The target is the bacterial sulfur carrier protein ThiS: MEGLGCRNPRECRVMRLTVNGESRETDAGTLESLFKSLQLNPSLLLVEYNGKALLRSEWGDVSLGEGDNLELMSISAGG

The starting binder was a nanobody, numbered sequentially along its chain: QVQLQESGGGLVQAGDSLRLSCAASGRTGNFLLMGWFRQAPGKEREFVAASWKSPIYADSVKGRFTISRNNAKNTVYLQMNSLKPEDTAVYYCVAAKSPLQLSSDGNTGGSYWGQGTQVTVSS

Structure prediction before any mutation:
């Protein structure tokens, strides 16, 4: 992997996560950075992290790591 | 193909309870998720509660609202207790059959919305 401008050594590594049953590589260490990299609208997104459905207030407490499992449900904004 | 019909809305006073129902008809199949969003005048739709793998609630309603589901009737319910004027909104039922699509065409064919039911909470 090329060097990345990271503040945290864990954030400089490409990690493998499972998202909706598919393996994905990412250097995102937080849910917010992951969602940004996937171009997701967080206001319409529901998250299950390693089997636990998260409140939106809990998203900031998550530190993503190798092998984490996410289930995401995006509800279209209408019609 | 799928129609969602909300009921149970109305005008109540602060502190009252209401129970919303949403029945799905048509080619309903198995929904992964049934739930509720709401929209107050001049605001964007916001998530309220969903029956997914487990119940999920918005922070503003947790402890006051309870979601439940009757699979035999293809119906989701929202029990709303201790209502506040801030809960005033049109409440929309939502149902989804498939998970997130991660492409720019990510509007899924599995997401359905009802027409909404008005809940008004006066002080």
């Amino acid at each position: 992997m090329e060097g990345l401008g990271c503040r945290n050594p864990r954030e400089c590594r490409v990690m493998r996560l499972t998202v909706n049953g598919e393996s994905r590589e990412t250097d995102a260490g937080t849910l917010e950075s992951l969602f940004k990299s996937l171009q997701l609208n967080p206001s319409l997104l529901l998250v299950e992290y390693n089997g636990k459905a998260l409140l939106r207030s809990e998203w900031g407490d998550v530190s993503l790591g190798e092998g984490d499992n996410l289930e995401l449900m995006s509800i279209s904004a209408g019609g | 193909q799928v129609q969602l019909q909300e009921s149970g809305g109305g005008l109540v006073q602060a502190g009252d309870s209401l129970r919303l129902s949403c029945a799905a008809s048509g080619r309903t199949g198995n929904f992964l998720l049934m739930g509720w969003f709401r929209q107050a005048p001049g605001k964007e739709r916001e998530f309220v509660a969903a029956s997914w793998k487990s119940p999920i609630y918005a922070d503003s309603v947790k402890g006051r609202f309870t979601i439940s589901r009757n699979n035999a009737k293809n119906t989701v319910y929202l029990q709303m207790n201790s209502l506040k004027p801030e809960d005033t909104a049109v409440y929309y039922c939502v149902a989804a059959k498939s998970p997130l699509q991660l492409s720019s065409d990510g509007n899924t064919g599995g997401s359905y919305w009802g027409q909404g039911t008005q809940v008004t909470v006066s002080s």

All structures and outcomes here are computed predictions, and none has been tested experimentally.

The first candidate carried T108G, at a CDR3 position with no lasting target contact. The predicted effect was neutral. Glycine stayed off the target too, and the starting design remained the parent.

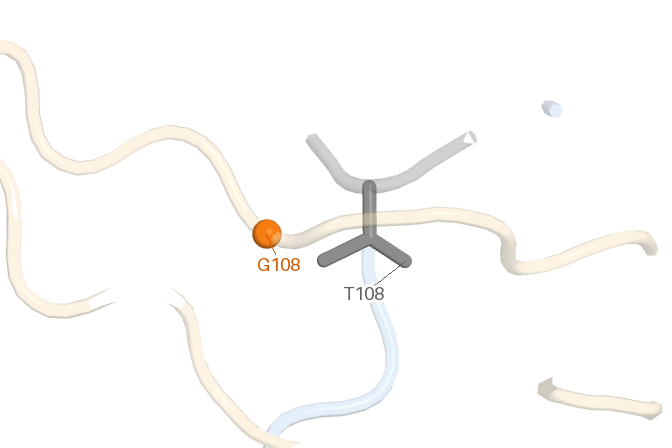
T108G, with no target residue near enough to draw; close-ups show old side chains in gray, new ones in orange and target residues in blue. These views use one predicted model apiece and draw its polar contacts as dashes; a bond that most other predictions lack is treated as absent in the text.

In S54T+P55E, the CDR2 serine had grazed target A53, while the proline had no regular contact. Predicted affinity was about unchanged. Neither new residue reached any further, and the pair was dropped.

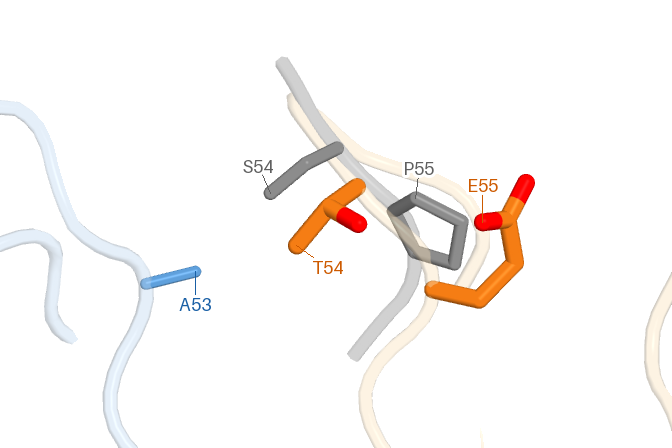
S54T+P55E beside target A53.

V94T replaced a valine at the base of CDR3 that rested against target I75. The candidate scored level with the parent and was not kept. Threonine still met I75, probably because it shares valine's branched shape.

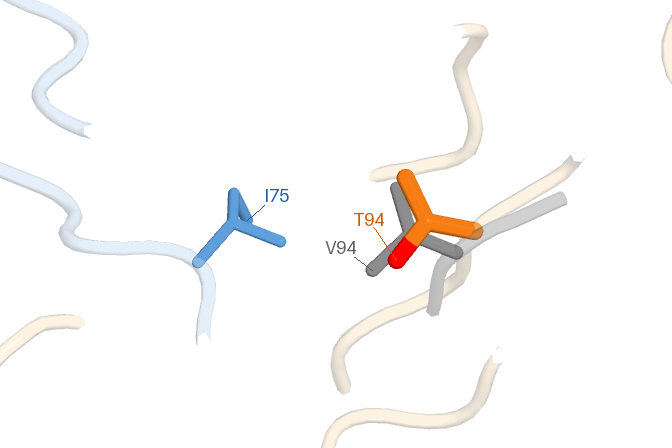
V94T beside target I75.

D59E+L100E+L102N came next. In CDR2, D59 had brushed target R56 and S57. In CDR3, L100 had packed against target L40, L72 and S74, and L102 had skimmed target R24 and L40. Predicted binding was about the same, so the parent stayed. The candidate could not be placed reliably on the target, leaving its contacts unknown.

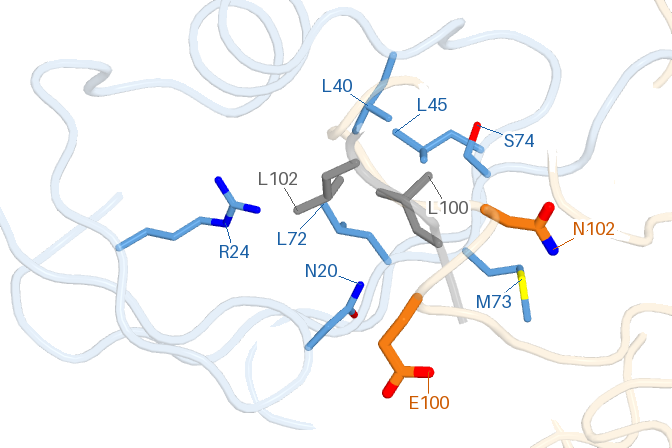
L100E and L102N, with target residues including R24, L40, L72 and S74.

K53N+S54E+L102F replaced a CDR2 lysine that formed salt bridges with target E48 and E71, along with the lightly engaged S54 and L102. The predicted effect was negative, and the set was discarded. The pose was uncertain, but removing a positive charge and adding a negative one near the target's glutamates may have been costly.

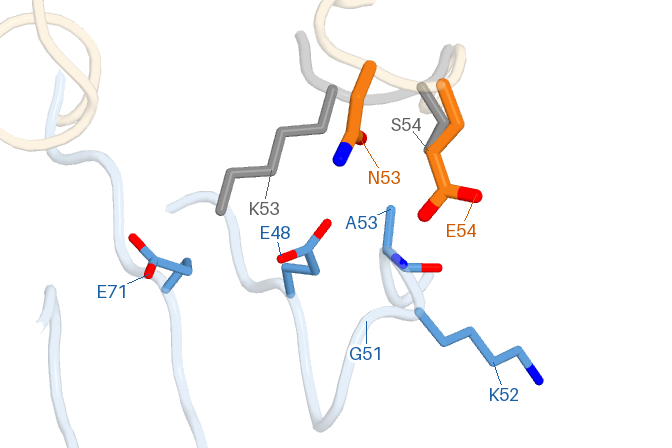
K53N and S54E superposed on the parent's pose, near target E48, G51, A53 and E71.

S98M altered a CDR3 serine in slight contact with target M73. The score hardly moved, and the parent was retained. Methionine likewise only grazed M73, although binder L33 picked up a contact with target L46.

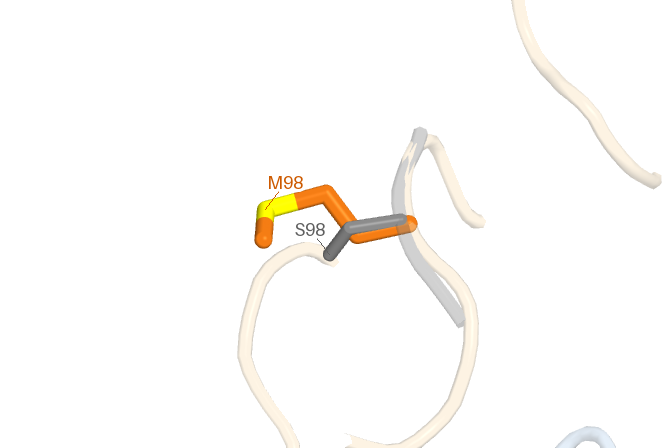
S98M, with no target residue near enough to draw.

K53R+S54Q returned to the lysine paired with target E48 and E71 and the serine beside target A53. This candidate was predicted to bind better and became the parent. R53 lay against both glutamates and formed a salt bridge with E48. Q54 packed against target E48 and A53 and hydrogen-bonded to E48 and the backbone of target G51, while binder S111 settled against target S76. Keeping the positive charge while adding a longer, neutral hydrogen-bonding side chain plausibly suited this acidic patch, though neither replacement was tested alone.

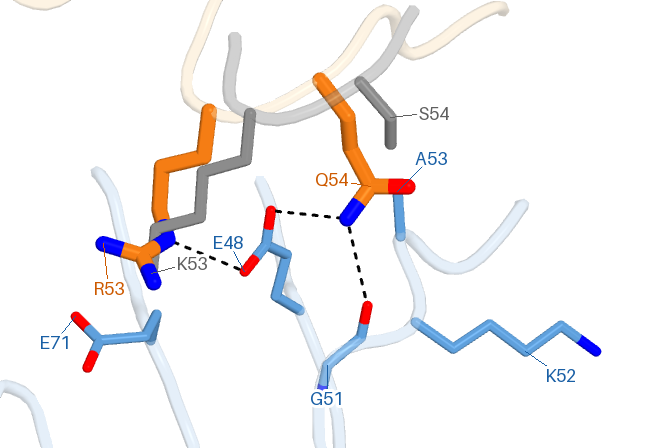
K53R+S54Q with target E48, G51, A53 and E71.

S111A removed the hydroxyl from a CDR3 serine that hydrogen-bonded to both the side chain and the backbone of target S76. Predicted affinity was lower, so serine stayed. No dependable pose emerged, but alanine's side chain cannot form hydrogen bonds, which may explain the loss.

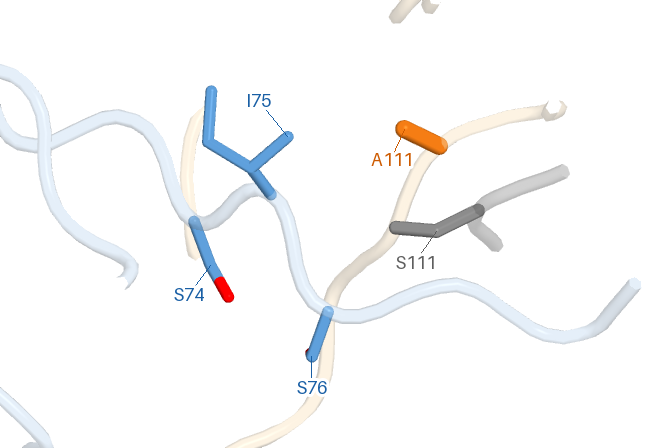
S111A near target S74, I75 and S76.

L102N was then tried alone. In the current parent, this CDR3 leucine lay against target V19 and R24, with a backbone hydrogen bond to R24. The predicted effect was strongly positive, and the candidate became the parent. N102 had no persistent target contact, so the contacts do not explain the gain. A polar residue may let the loop sit more favorably, but any benefit seems to depend on context, since the earlier combination containing L102N had brought none.

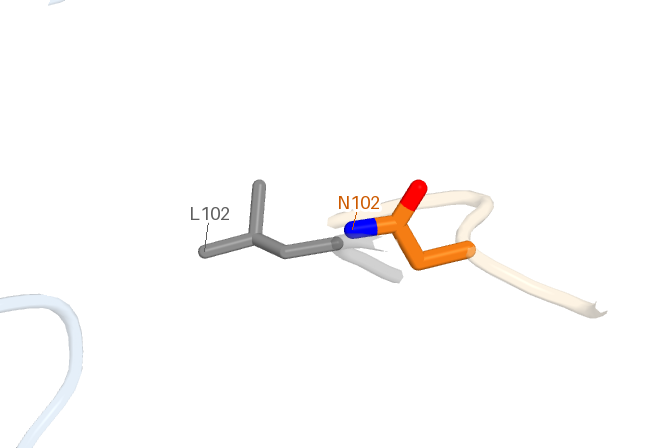
L102N, with the parent superposed on the candidate's pose and no target residue near enough to draw.

Y57F+D105E+T108G combined a CDR2 tyrosine that grazed target L55 with CDR3 positions that were off the target. It was superior by the score, and all three replacements were carried forward. F57 still only brushed L55, E105 and G108 stayed clear, and binder L100 lost its contact with target S74. These contacts offer no explanation, and the credit cannot be assigned, although T108G alone had been neutral in the starting design.

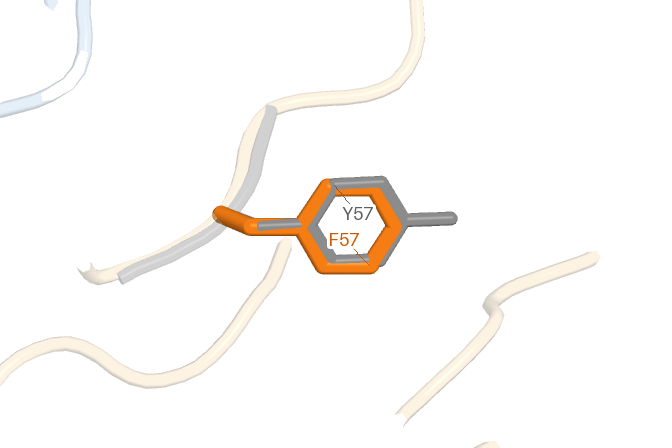
Y57F, with no target residue near enough to draw.

L32I+A96V changed a CDR1 leucine and a CDR3 alanine that both pressed on target M73. The candidate was predicted to bind worse and was set aside. Both new residues still met M73, as did binder P99, but binder V94 lost target I75. Added bulk or branching around the methionine may have displaced the neighboring packing.

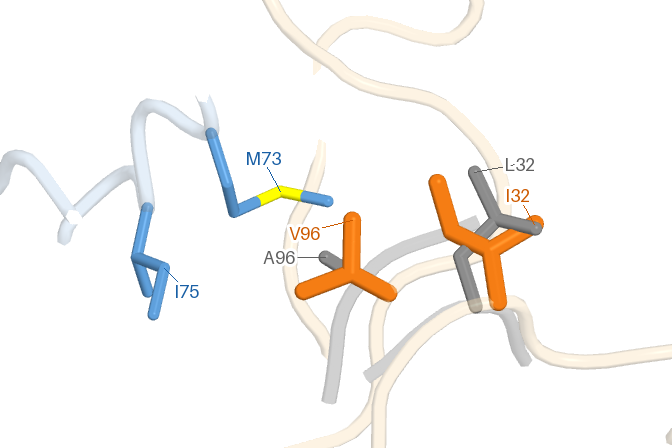
L32I+A96V with target M73 and I75.

V94G removed the side chain that lay against target I75. Predicted affinity was much lower, and valine was kept. Glycine made only marginal contact with I75, and binder A96 lost target M73, which binder P99 and L100 now touched. Given that threonine had been tolerated earlier, this position probably needs a side chain to fill the space more than it needs strict hydrophobicity.

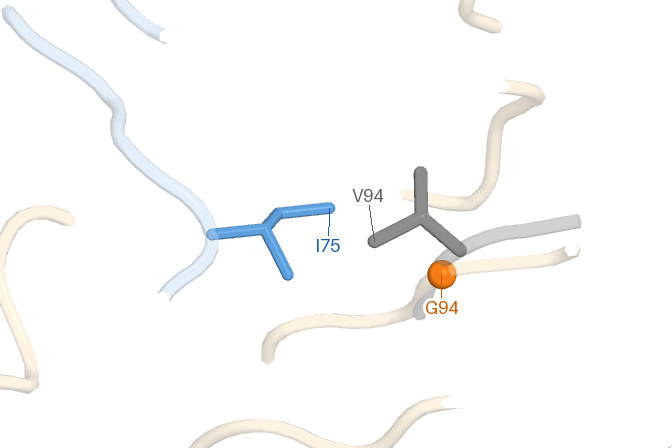
V94G beside target I75.

S103T concerned a CDR3 serine with no stable target contact. It made no appreciable difference to predicted binding and was not adopted. Threonine also stayed clear of the target, while binder S111 gained a backbone hydrogen bond to target S76.

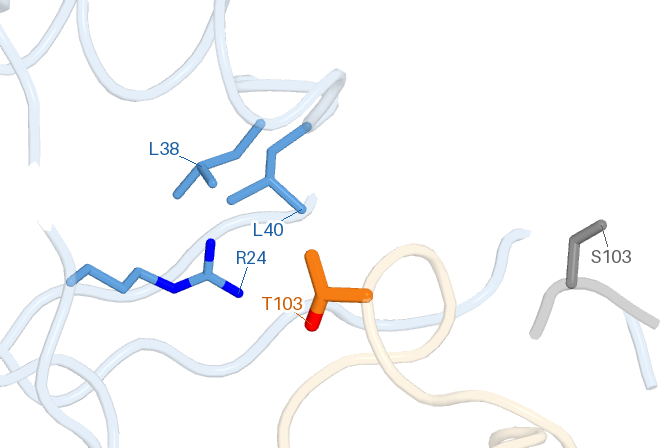
S103T, with the parent superposed on the candidate's pose, near target R24, L38 and L40.

A58E+D59Y lay in CDR2, where A58 grazed target L55. In this parent, D59 hydrogen-bonded to the backbone of target R56 and S57 and to the S57 side chain. The predicted effect was strongly negative, and the pair was rejected. E58 made no lasting contact, Y59 merely brushed L55, and binder S111 lost a hydrogen bond to target S76. Losing the aspartate is a likely cause, since a short carboxylate suits the backbone amides of a helical turn, but A58E may have contributed.

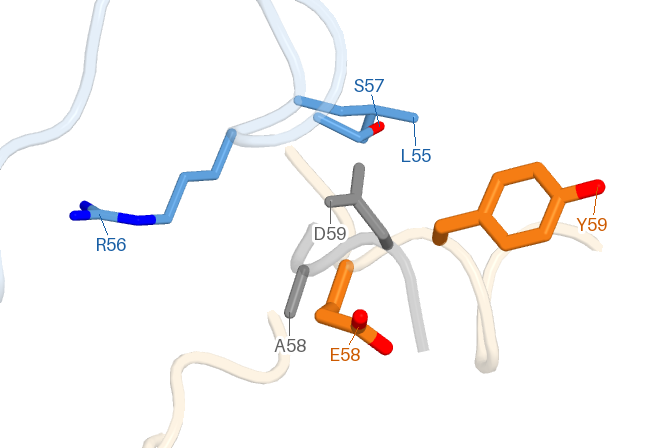
A58E+D59Y with target L55, R56 and S57.

In T28I+L32I+Y112F, only L32 had been in steady contact, with target M73; T28 in CDR1 and Y112 in CDR3 had not. The candidate was on a par with the parent, which stayed. I32 kept the M73 contact, and the other replacements added none. This suggests that A96V was the more likely culprit in L32I+A96V, though it was never isolated.

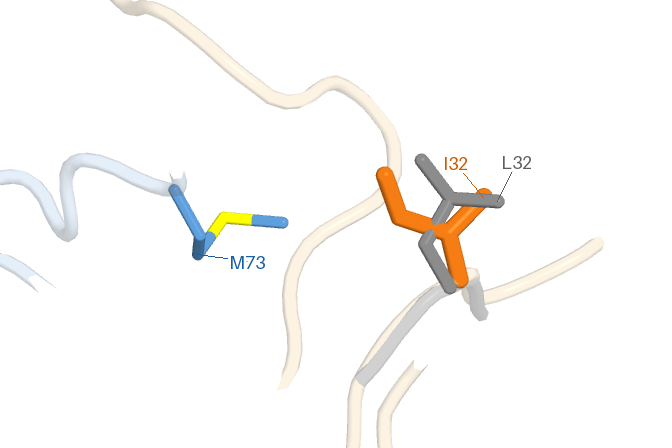
L32I beside target M73.

L33V shortened a CDR1 leucine that spanned target M73 and I75. The candidate was far inferior by the score and was not kept. Valine held M73 but lost I75, and binder S111 again lost a hydrogen bond to target S76. Leucine's extra reach seems necessary to cover both hydrophobic residues.

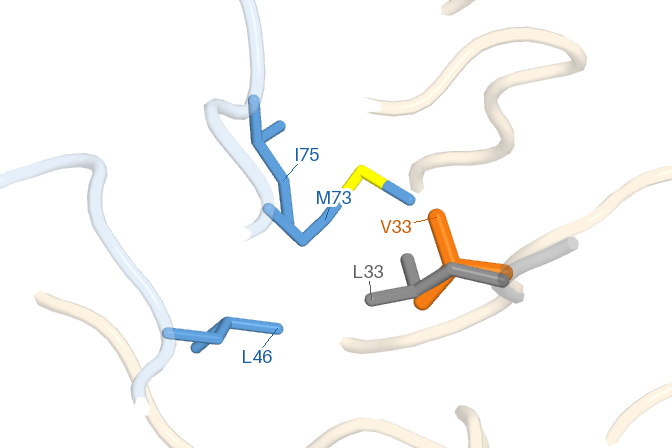
L33V with target L46, M73 and I75.

The best design overall carried K53R+S54Q+Y57F+L102N+D105E+T108G and was predicted, with a confidently modelled interface, to bind far better than the start: QVQLQESGGGLVQAGDSLRLSCAASGRTGNFLLMGWFRQAPGKEREFVAASWRQPIFADSVKGRFTISRNNAKNTVYLQMNSLKPEDTAVYYCVAAKSPLQNSSEGNGGGSYWGQGTQVTVSS

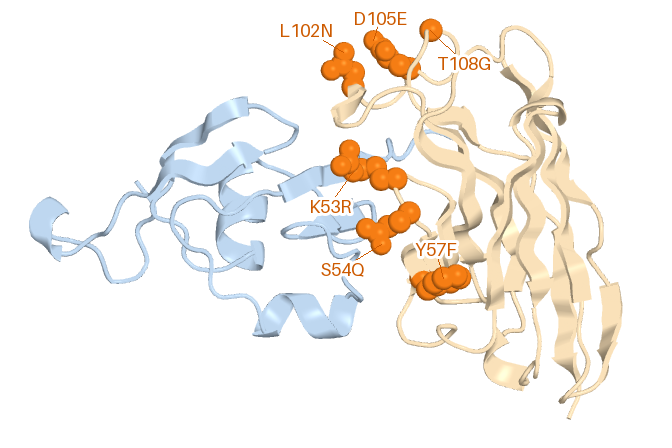
The final complex, with the target in pale blue, the binder in pale orange and side chains that differ from the start as orange spheres.

The predictions favor a close hydrophobic fit over target M73 and I75, with leucine at binder position 33, valine or a similarly shaped residue at 94, leucine or isoleucine at 32 and probably a small residue at 96. Binder F37, F47, W52, I56 and W113 extended this packing across target L44, L46 and the strand from E71 to I75, though they were never varied.

Around that core, the predictions favor a positive charge at binder position 53 facing target E48 and E71, with glutamine at 54 reaching target E48 and G51. They also favor aspartate at binder position 59 against target R56 and S57, serine at 111 against target S76, and asparagine over leucine at 102, away from the interface. The changes to avoid appear to be shrinking binder residues 33 or 94, crowding target M73, making CDR2 more negative beside the target's glutamates, and removing the hydrogen-bonding groups at binder positions 59 and 111.